The target was a carboxymuconolactone decarboxylase-like domain-containing protein from Mycobacteriales.

Target sequence: MTNENGQRAAAGLATMRGMLGPEVVERLTKRNEIAPNWHRWTTEVLFGDAWQGADLDLRTRSMITVAALIPLSFPRELGLHMRGALHNGVTIEELAAIIQHVGFYAGWPAAGQSLNILTEIASETVDDHVS

Starting minibinder: SEEEAEEILRRAMENVLKNYKDDPEKALELVVETFKDYILKNPEFKDASKEELEEEMREFLKKYVPDFEKFPEEIKEKYKKMKDKAIEELLKRR

Here is the predicted structure of the unmutated complex.
């Protein structure tokens, strides 16, 4: 029992650090004083259990998550998960295809905004290499 | 179960670490940060001694980076600094 919760939390935090970055973990930690259950559920359940299921791999889960966020108008969360998807092996070309496909069903303006976010992410990668 | 949770952590670490095959310093940084999180979230280690934390860290490293001894000495030294800092931070959290 006692090691079980620590192991799930560690798995969730490792996943968040890897695919979303350390700043997301830092923000989550700050919330712990006000909402400790939010921290626990995010690390132990969402990322430490649901994201770890063997039925869908991380790449597939990232594609589904991005698709779900496109019509919801949460641009920071969408950008974080686009970067997370790249970390999990999804390509820029695949993300563009997902955005366009979802746009046909969920709205062309939301897809357009999503493409703007993806374009910014793609340009950061090129700019970082050029310094 | 504890067995399920242990398998979850193993799979998570495998998935994350495969993306750092070409960057062993970042892989080791992730391992050290994950170790800190594991200790802090596990009440069994609330009163752990420095010696107990050092042994736990050695086992953690062996489990997730079994080829650590093959790394360049520069990288091993960077790990040692990260690990020493992490254990010092954990001891302050008593």
């Amino acid at each position: 029992m006692t090691n079980e919760n620590g192991q799930r939390a560690a798995a969730g935090l490792a996943t968040m650090r890897g695919m979303l970055g350390p700043e997301v973990v830092e923000r989550l930690t700050k919330r712990n004083e006000i909402a400790p259950n939010w921290h626990r559920w995010t690390t132990e359940v969402l990322f430490g259990d649901a994201w770890q299921g063997a039925d869908l791999d991380l790449r597939t889960r990232s594609m589904i998550t991005v698709a779900a966020l496109i019509p919801l108008s949460f641009p920071r969360e969408l950008g974080l998960h686009m970067r997370g998807a790249l970390h999990n092996g999804v390509t820029i070309e695949e993300l563009a295809a997902i955005i366009q496909h979802v746009g046909f069903y969920a709205g062309w303006p939301a897809a357009g905004q999503s493409l703007n976010i993806l374009t910014e992410i793609a340009s950061e990668t090129v700019d970082d290499h050029v310094s | 179960s504890e067995e399920e949770a242990e398998e979850i952590l193993r799979r998570a670490m495998e998935n994350v670490l495969k993306n750092y095959k070409d960057d062993p310093e970042k892989a080791l940084e992730l391992v050290v940060e994950t170790f800190k999180d594991y200790i802090l979230k596990n009440p069994e280690f609330k009163d752990a001694s420095k010696e107990e934390l050092e042994e736990e860290m050695r086992e953690f490293l062996k489990k997730y980076v079994p080829d650590f001894e093959k790394f360049p000495e520069e990288i091993k030294e960077k790990y040692k600094k990260m690990k020493d800092k992490a254990i010092e931070e954990l001891l302050k959290r008593r």

Every structure and outcome here was computed, and none rests on an experiment.

The first candidate carried E2D/E4A/A12M, and the predicted consequence for complex formation was a loss. The binder's Glu2 had hydrogen-bonded to target Asn3, its Glu4 had grazed target Arg8, and its Ala12 had rested against target Ala11. Afterwards the binder could not be placed reliably. Methionine may have been too large for that spot, though three substitutions came together.

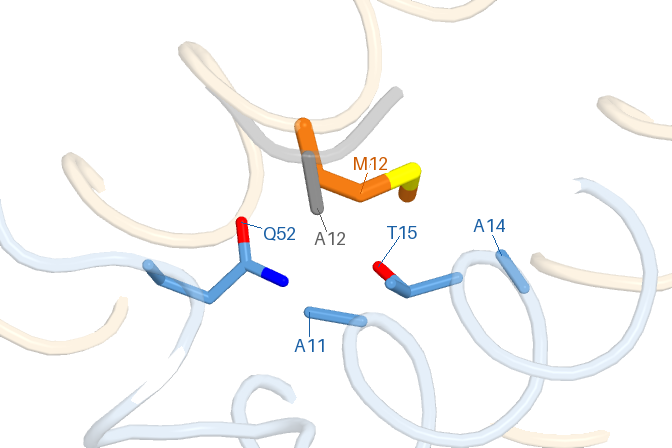
A12M near target Ala11, Ala14, Thr15 and Gln52, with the old side chain gray, the new one orange and target residues blue. Here and below, any dashes link polar atoms that lie close in one sampled model; the text follows the consensus of the predictions, so the two can differ.

S1D/A12L/N15S greatly weakened predicted binding. In the starting design, the binder's Ser1 made a backbone hydrogen bond to target Glu4, and its Asn15 lay against target Leu58. Again no dependable complex emerged, and again Ala12 had grown, suggesting little room opposite target Ala11.

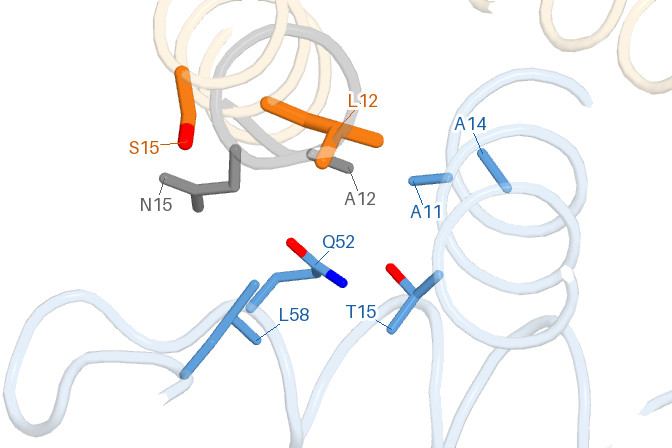
A12L and N15S beside target Ala11, Ala14, Thr15, Gln52 and Leu58.

T34A gave a better predicted binder and became the working design. Threonine, in the binder's second helix, had pressed against target Ala10 and Ala14, whereas alanine only brushed them. Elsewhere, binder Ile8 reached target Asp49, Tyr20 bonded to the backbone of target Gly18, and Asn19 traded hydrogen bonds with target His87 for one with Asn88. Removing a branched side chain plausibly let the helices settle together.

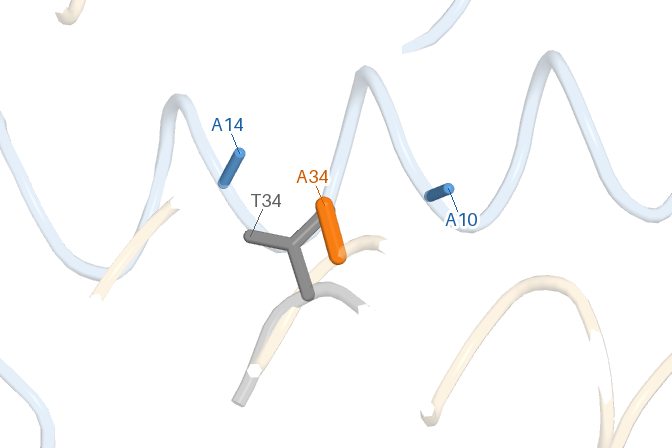
T34A opposite target Ala10 and Ala14.

A5Y/L30M/K41N was predicted to be superior to the working design, and was carried forward. In the binder's first helix, Tyr5 kept alanine's contacts with target Gln7 and Arg8, though not Glu4, while Met30 lay against target Arg17 as leucine had. Asn41 touched target Ala9, giving up lysine's contact with target Gly6 and salt bridge to Glu44. Two hydrogen bonds elsewhere also disappeared, so the contacts did not readily explain the gain.

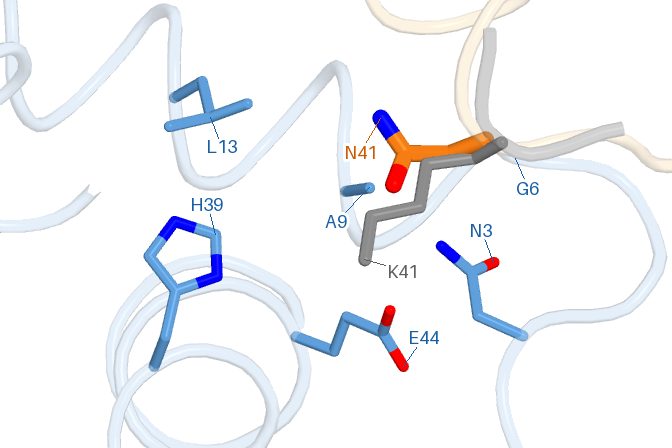
K41N among target Gly6, Ala9, Leu13, His39 and Glu44.

For Y5E/N15Y/N41Y, the computed effect on complex formation was negligible, and the working design stayed. The binder's Glu5 added a salt bridge to target Arg8, Tyr15 hydrogen-bonded to the backbone of target Leu58, and Tyr41 reached target Leu13 and bonded to His39. Binder Ile8, however, left target Asp49. A richer set of contacts did not amount to a better design.

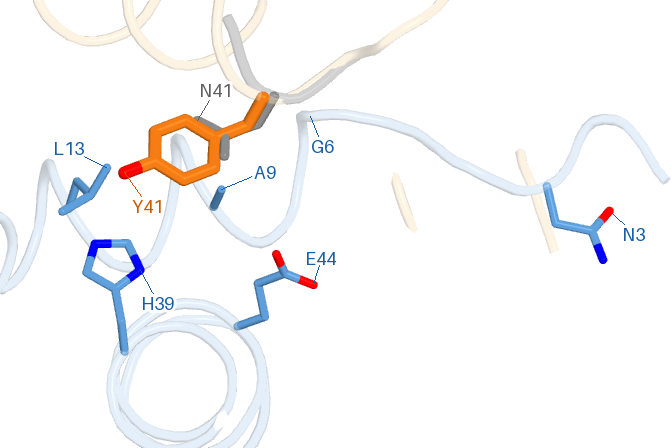
N41Y with target Ala9, Leu13 and His39.

Y5H/A12L/M30Q sharply weakened modelled binding, leaving no trustworthy arrangement of the two chains. It altered the binder residues facing target Gln7 and Arg8, Ala11, and Arg17, respectively. Crowding at position 12 was again a possible cause, but so was the more polar side chain at 30.

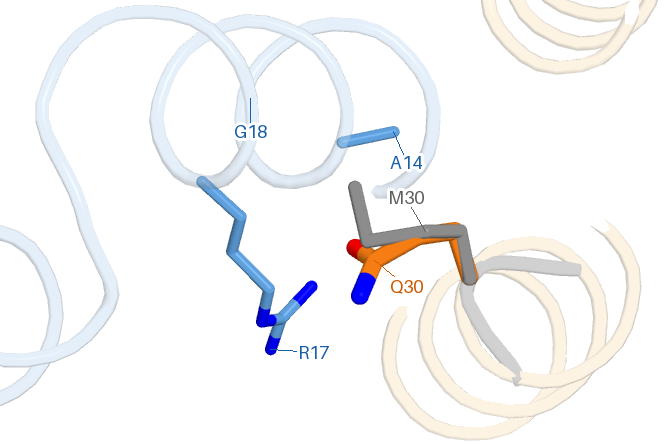
M30Q, laid onto the earlier design's pose, near target Ala14, Arg17 and Gly18.

Y5A/A34V/D37A made a much worse predicted binder, also without a reliable placement. It removed the binder's ring beside target Gln7 and Arg8, and the acid at 37 that had touched target Ala10 and Leu13 and paired with Arg17. Valine also restored a branched side chain at 34. Any of these could have mattered.

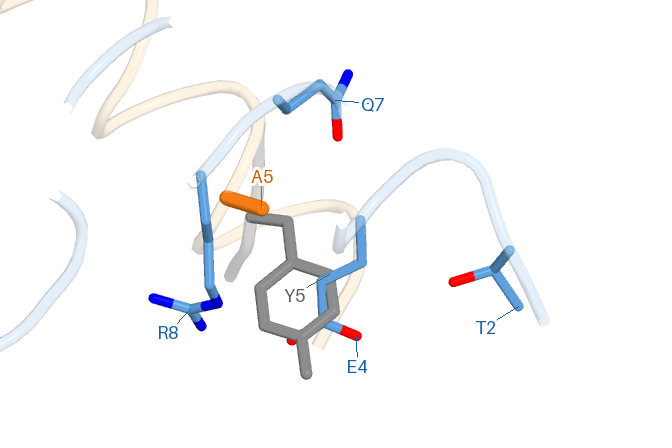
Y5A beside target Glu4, Gln7 and Arg8.

In the prediction, E33A/Y38H/P43K was inferior to the working design. The binder lost Glu33's salt bridge to target Arg17. Its His38 kept target Gln7, left Gly6 and bonded to the backbone of Asn5, while Lys43 in the following loop grazed target Glu4. New hydrogen bonds near the target's N-terminus perhaps could not repay the lost charge pair.

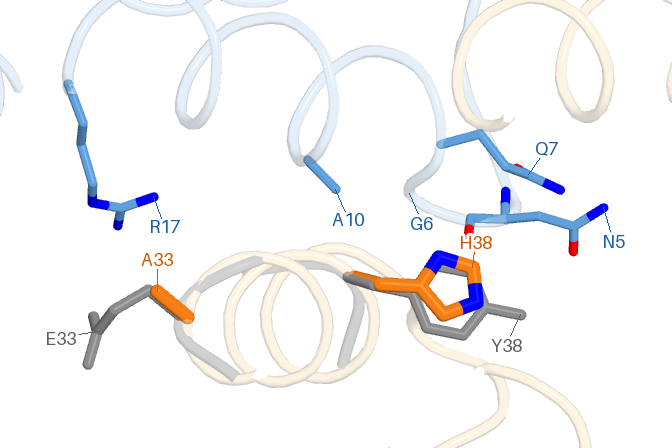
Y38H and E33A with target Asn5, Gly6, Gln7, Ala10 and Arg17.

M30H/D37Q/Y64F brought a large predicted loss in complex formation. The binder's His30 hydrogen-bonded to target Arg17, but neutral Gln37 gave up the salt bridge to it, and Phe64 lost tyrosine's faint contact with target Gln7. On the first helix, Ile8 left target Asp49, and Arg11 left target Gln52 and Ala54, suggesting a disturbance well beyond the substituted sites.

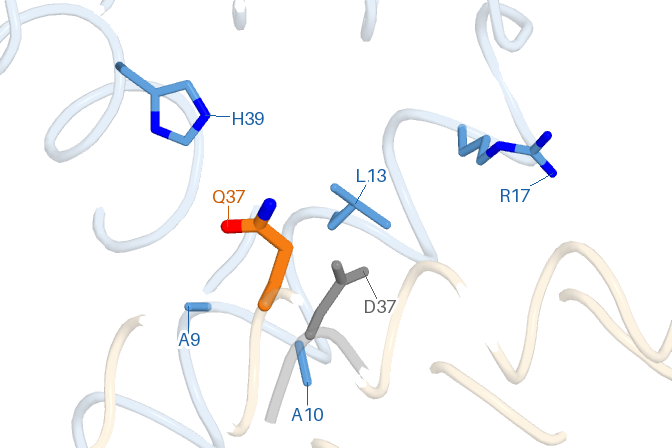
D37Q near target Ala9, Ala10, Leu13 and Arg17.

M30F alone greatly weakened predicted binding. The ring touched target Ala14 as well as Arg17, and other contacts formed nearby, but the binder's Ile8, Leu9 and Arg11 lost target Asp49, Gln7 and Ala54, respectively. A rigid ring, unlike flexible methionine, may have tilted the binder off those contacts.

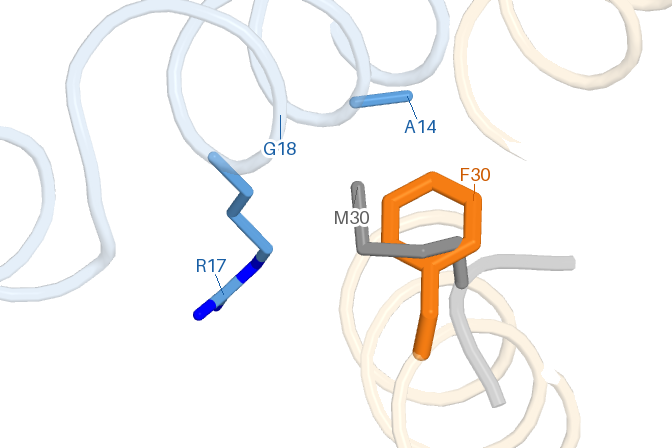
M30F against target Ala14, Arg17 and Gly18.

Y5R/E6D/D37Q yielded a worse binder in the model. The binder's Asp6 and Glu2 both gained hydrogen bonds to target Gln7. However, Arg5 brought a positive charge close to target Arg8, and Gln37 again forfeited the salt bridge to target Arg17. Both electrostatic changes were plausible costs.

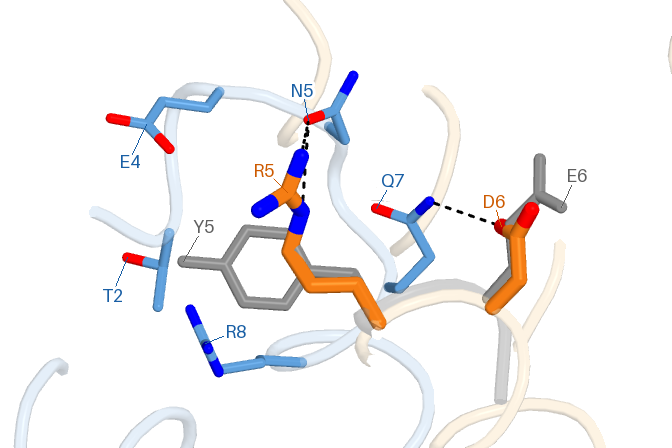
Y5R and E6D near target Asn5, Gln7 and Arg8.

L90I was predicted to bind on a par with the working design, and was not kept. Neither leucine nor its isomer, in the binder's fourth helix, made lasting contact with the target, which fitted the unchanged outcome.

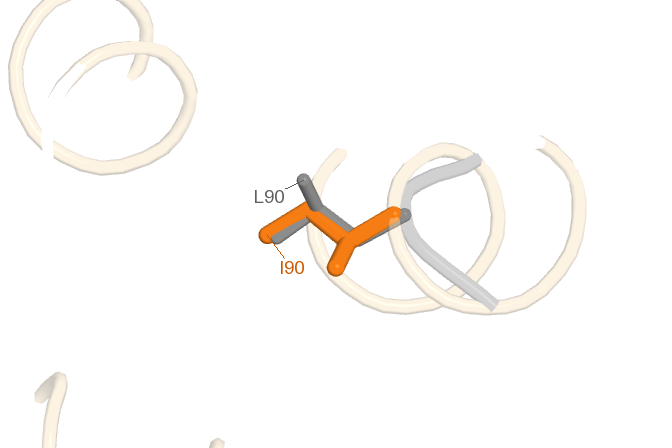
L90I, with no target residue close enough to be drawn.

With Y5L/L9M/E33A, predicted complex formation suffered a large loss. The binder's Leu5 added target Glu4 to its contacts, Met9 kept target Ala10 and Ala11 but lost Gln7, and Ala33 could touch target Arg17 without pairing with its charge. The binder shifted, its Asn15 bonding to target His87 and Asn88 while its Ile8 and Arg11 slipped off target Asp49 and Ala54.

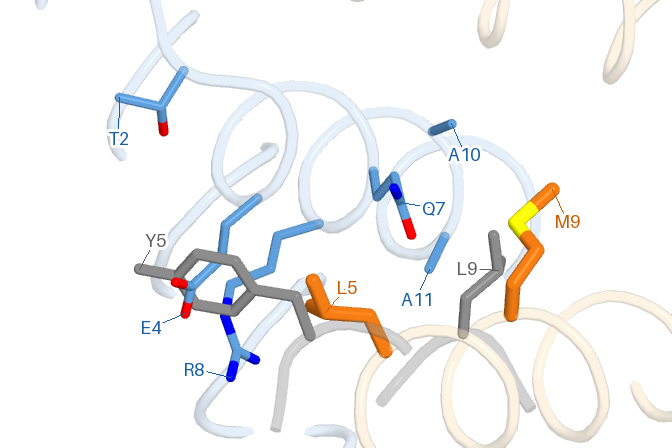
Y5L and L9M with target Glu4, Gln7, Arg8, Ala10 and Ala11.

E2T/M30N/N42H severely weakened computed binding, and no credible complex remained to inspect. Binder Glu2 had held no stable contact, and Asn42, in a loop, had only skimmed target Gly6. Losing methionine's long nonpolar chain along target Arg17 was one possibility, and disturbing the loop was another.

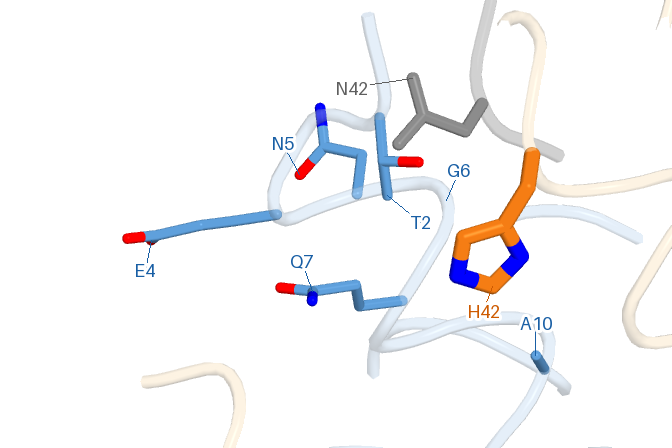
N42H near target Glu4, Asn5, Gly6 and Gln7.

N42V on its own made a far worse predicted binder. Valine lay against target Asn3 and Gly6, making more contact than asparagine had. Yet binder Ile8, Leu9 and Arg11 lost the same partners as with M30F. A branched, nonpolar residue may have suited this loop and its polar surroundings poorly.

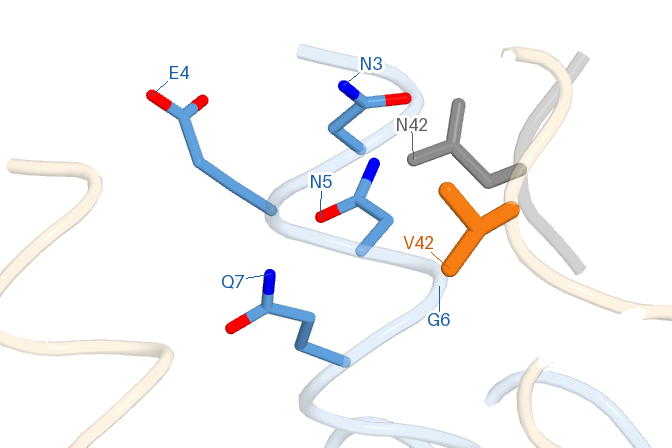
N42V beside target Asn3, Asn5 and Gly6.

E6D/A48D/L90I was predicted to be superior to the working design, and replaced it. The binder's Glu6 had hardly reached target Gln7, whereas the shorter Asp6 hydrogen-bonded to it. Asp48, in a loop, and Ile90 made no sustained target contact. The new bond was an attractive explanation, since L90I alone had been neutral, but an indirect contribution from A48D could not be excluded.

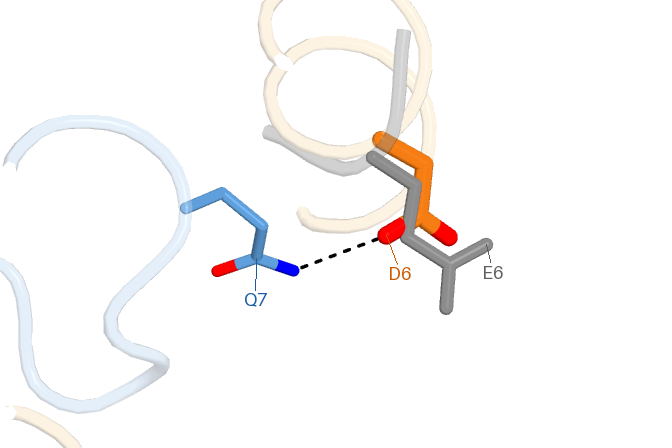
E6D beside target Gln7.

For Y5A/M30L/Y79F, the expected consequence for complex formation was a loss. The binder's Ala5 kept target Gln7 but lost Arg8, which instead formed a salt bridge with binder Glu4. Leu30 still lay against target Arg17, and position 79 stayed out of contact. The missing tyrosine ring was a plausible cause, though it was not tested alone.

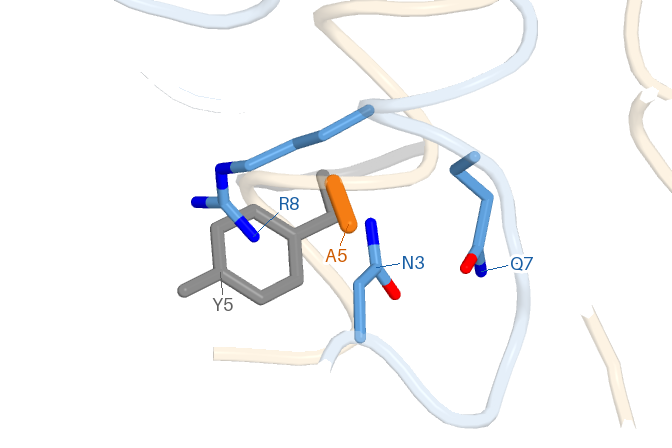
Y5A near target Asn3, Gln7 and Arg8.

The best design overall therefore carried A5Y/E6D/L30M/T34A/K41N/A48D/L90I. It was predicted to bind far better than the starting design, with a confidently modelled interface.

Final sequence: SEEEYDEILRRAMENVLKNYKDDPEKALEMVVEAFKDYILNNPEFKDDSKEELEEEMREFLKKYVPDFEKFPEEIKEKYKKMKDKAIEEILKRR

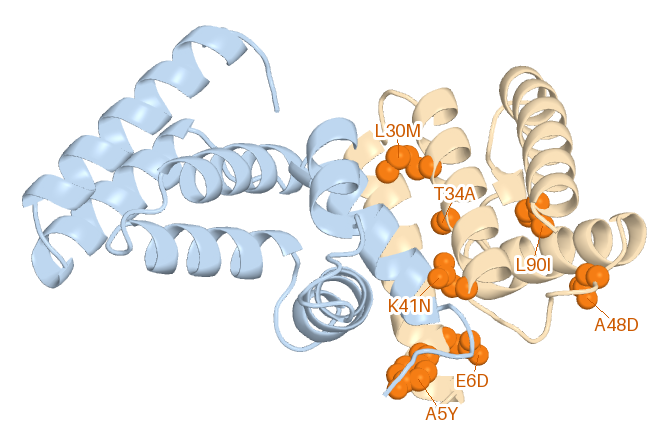
The whole final complex, with the target pale blue, the binder pale orange and side chains that differ from the start as orange spheres.

For this target, the predictions favored two binder helices fitted closely against the stretch from Gln7 to Arg17. Opposite the target's Ala10, Ala11 and Ala14, they favored alanine at binder positions 12 and 34, with the direct evidence strongest at 34. Around target Arg17, they favored flexible Met30 and the acids Glu33 and Asp37, although those acids were only replaced alongside other substitutions. Target Gln7 and Arg8 were served by the binder's Tyr5 ring, nonpolar Leu9 and hydrogen-bonding Asp6. Further along, binder Ile8 and Arg11 held target Asp49, Gln52 and Ala54, Asn15 met target Leu58, and Asn19 and Tyr20 met target His87, with Asn19 also bonding to Asn88.

The predictions argued most directly against phenylalanine at binder position 30 and valine at 42, where asparagine fared better. More tentatively, they argued against bulk at 12, a positive charge at 5 and removal of the acids facing target Arg17. Added local contacts did not pay when the binder's first helix lost its hold elsewhere.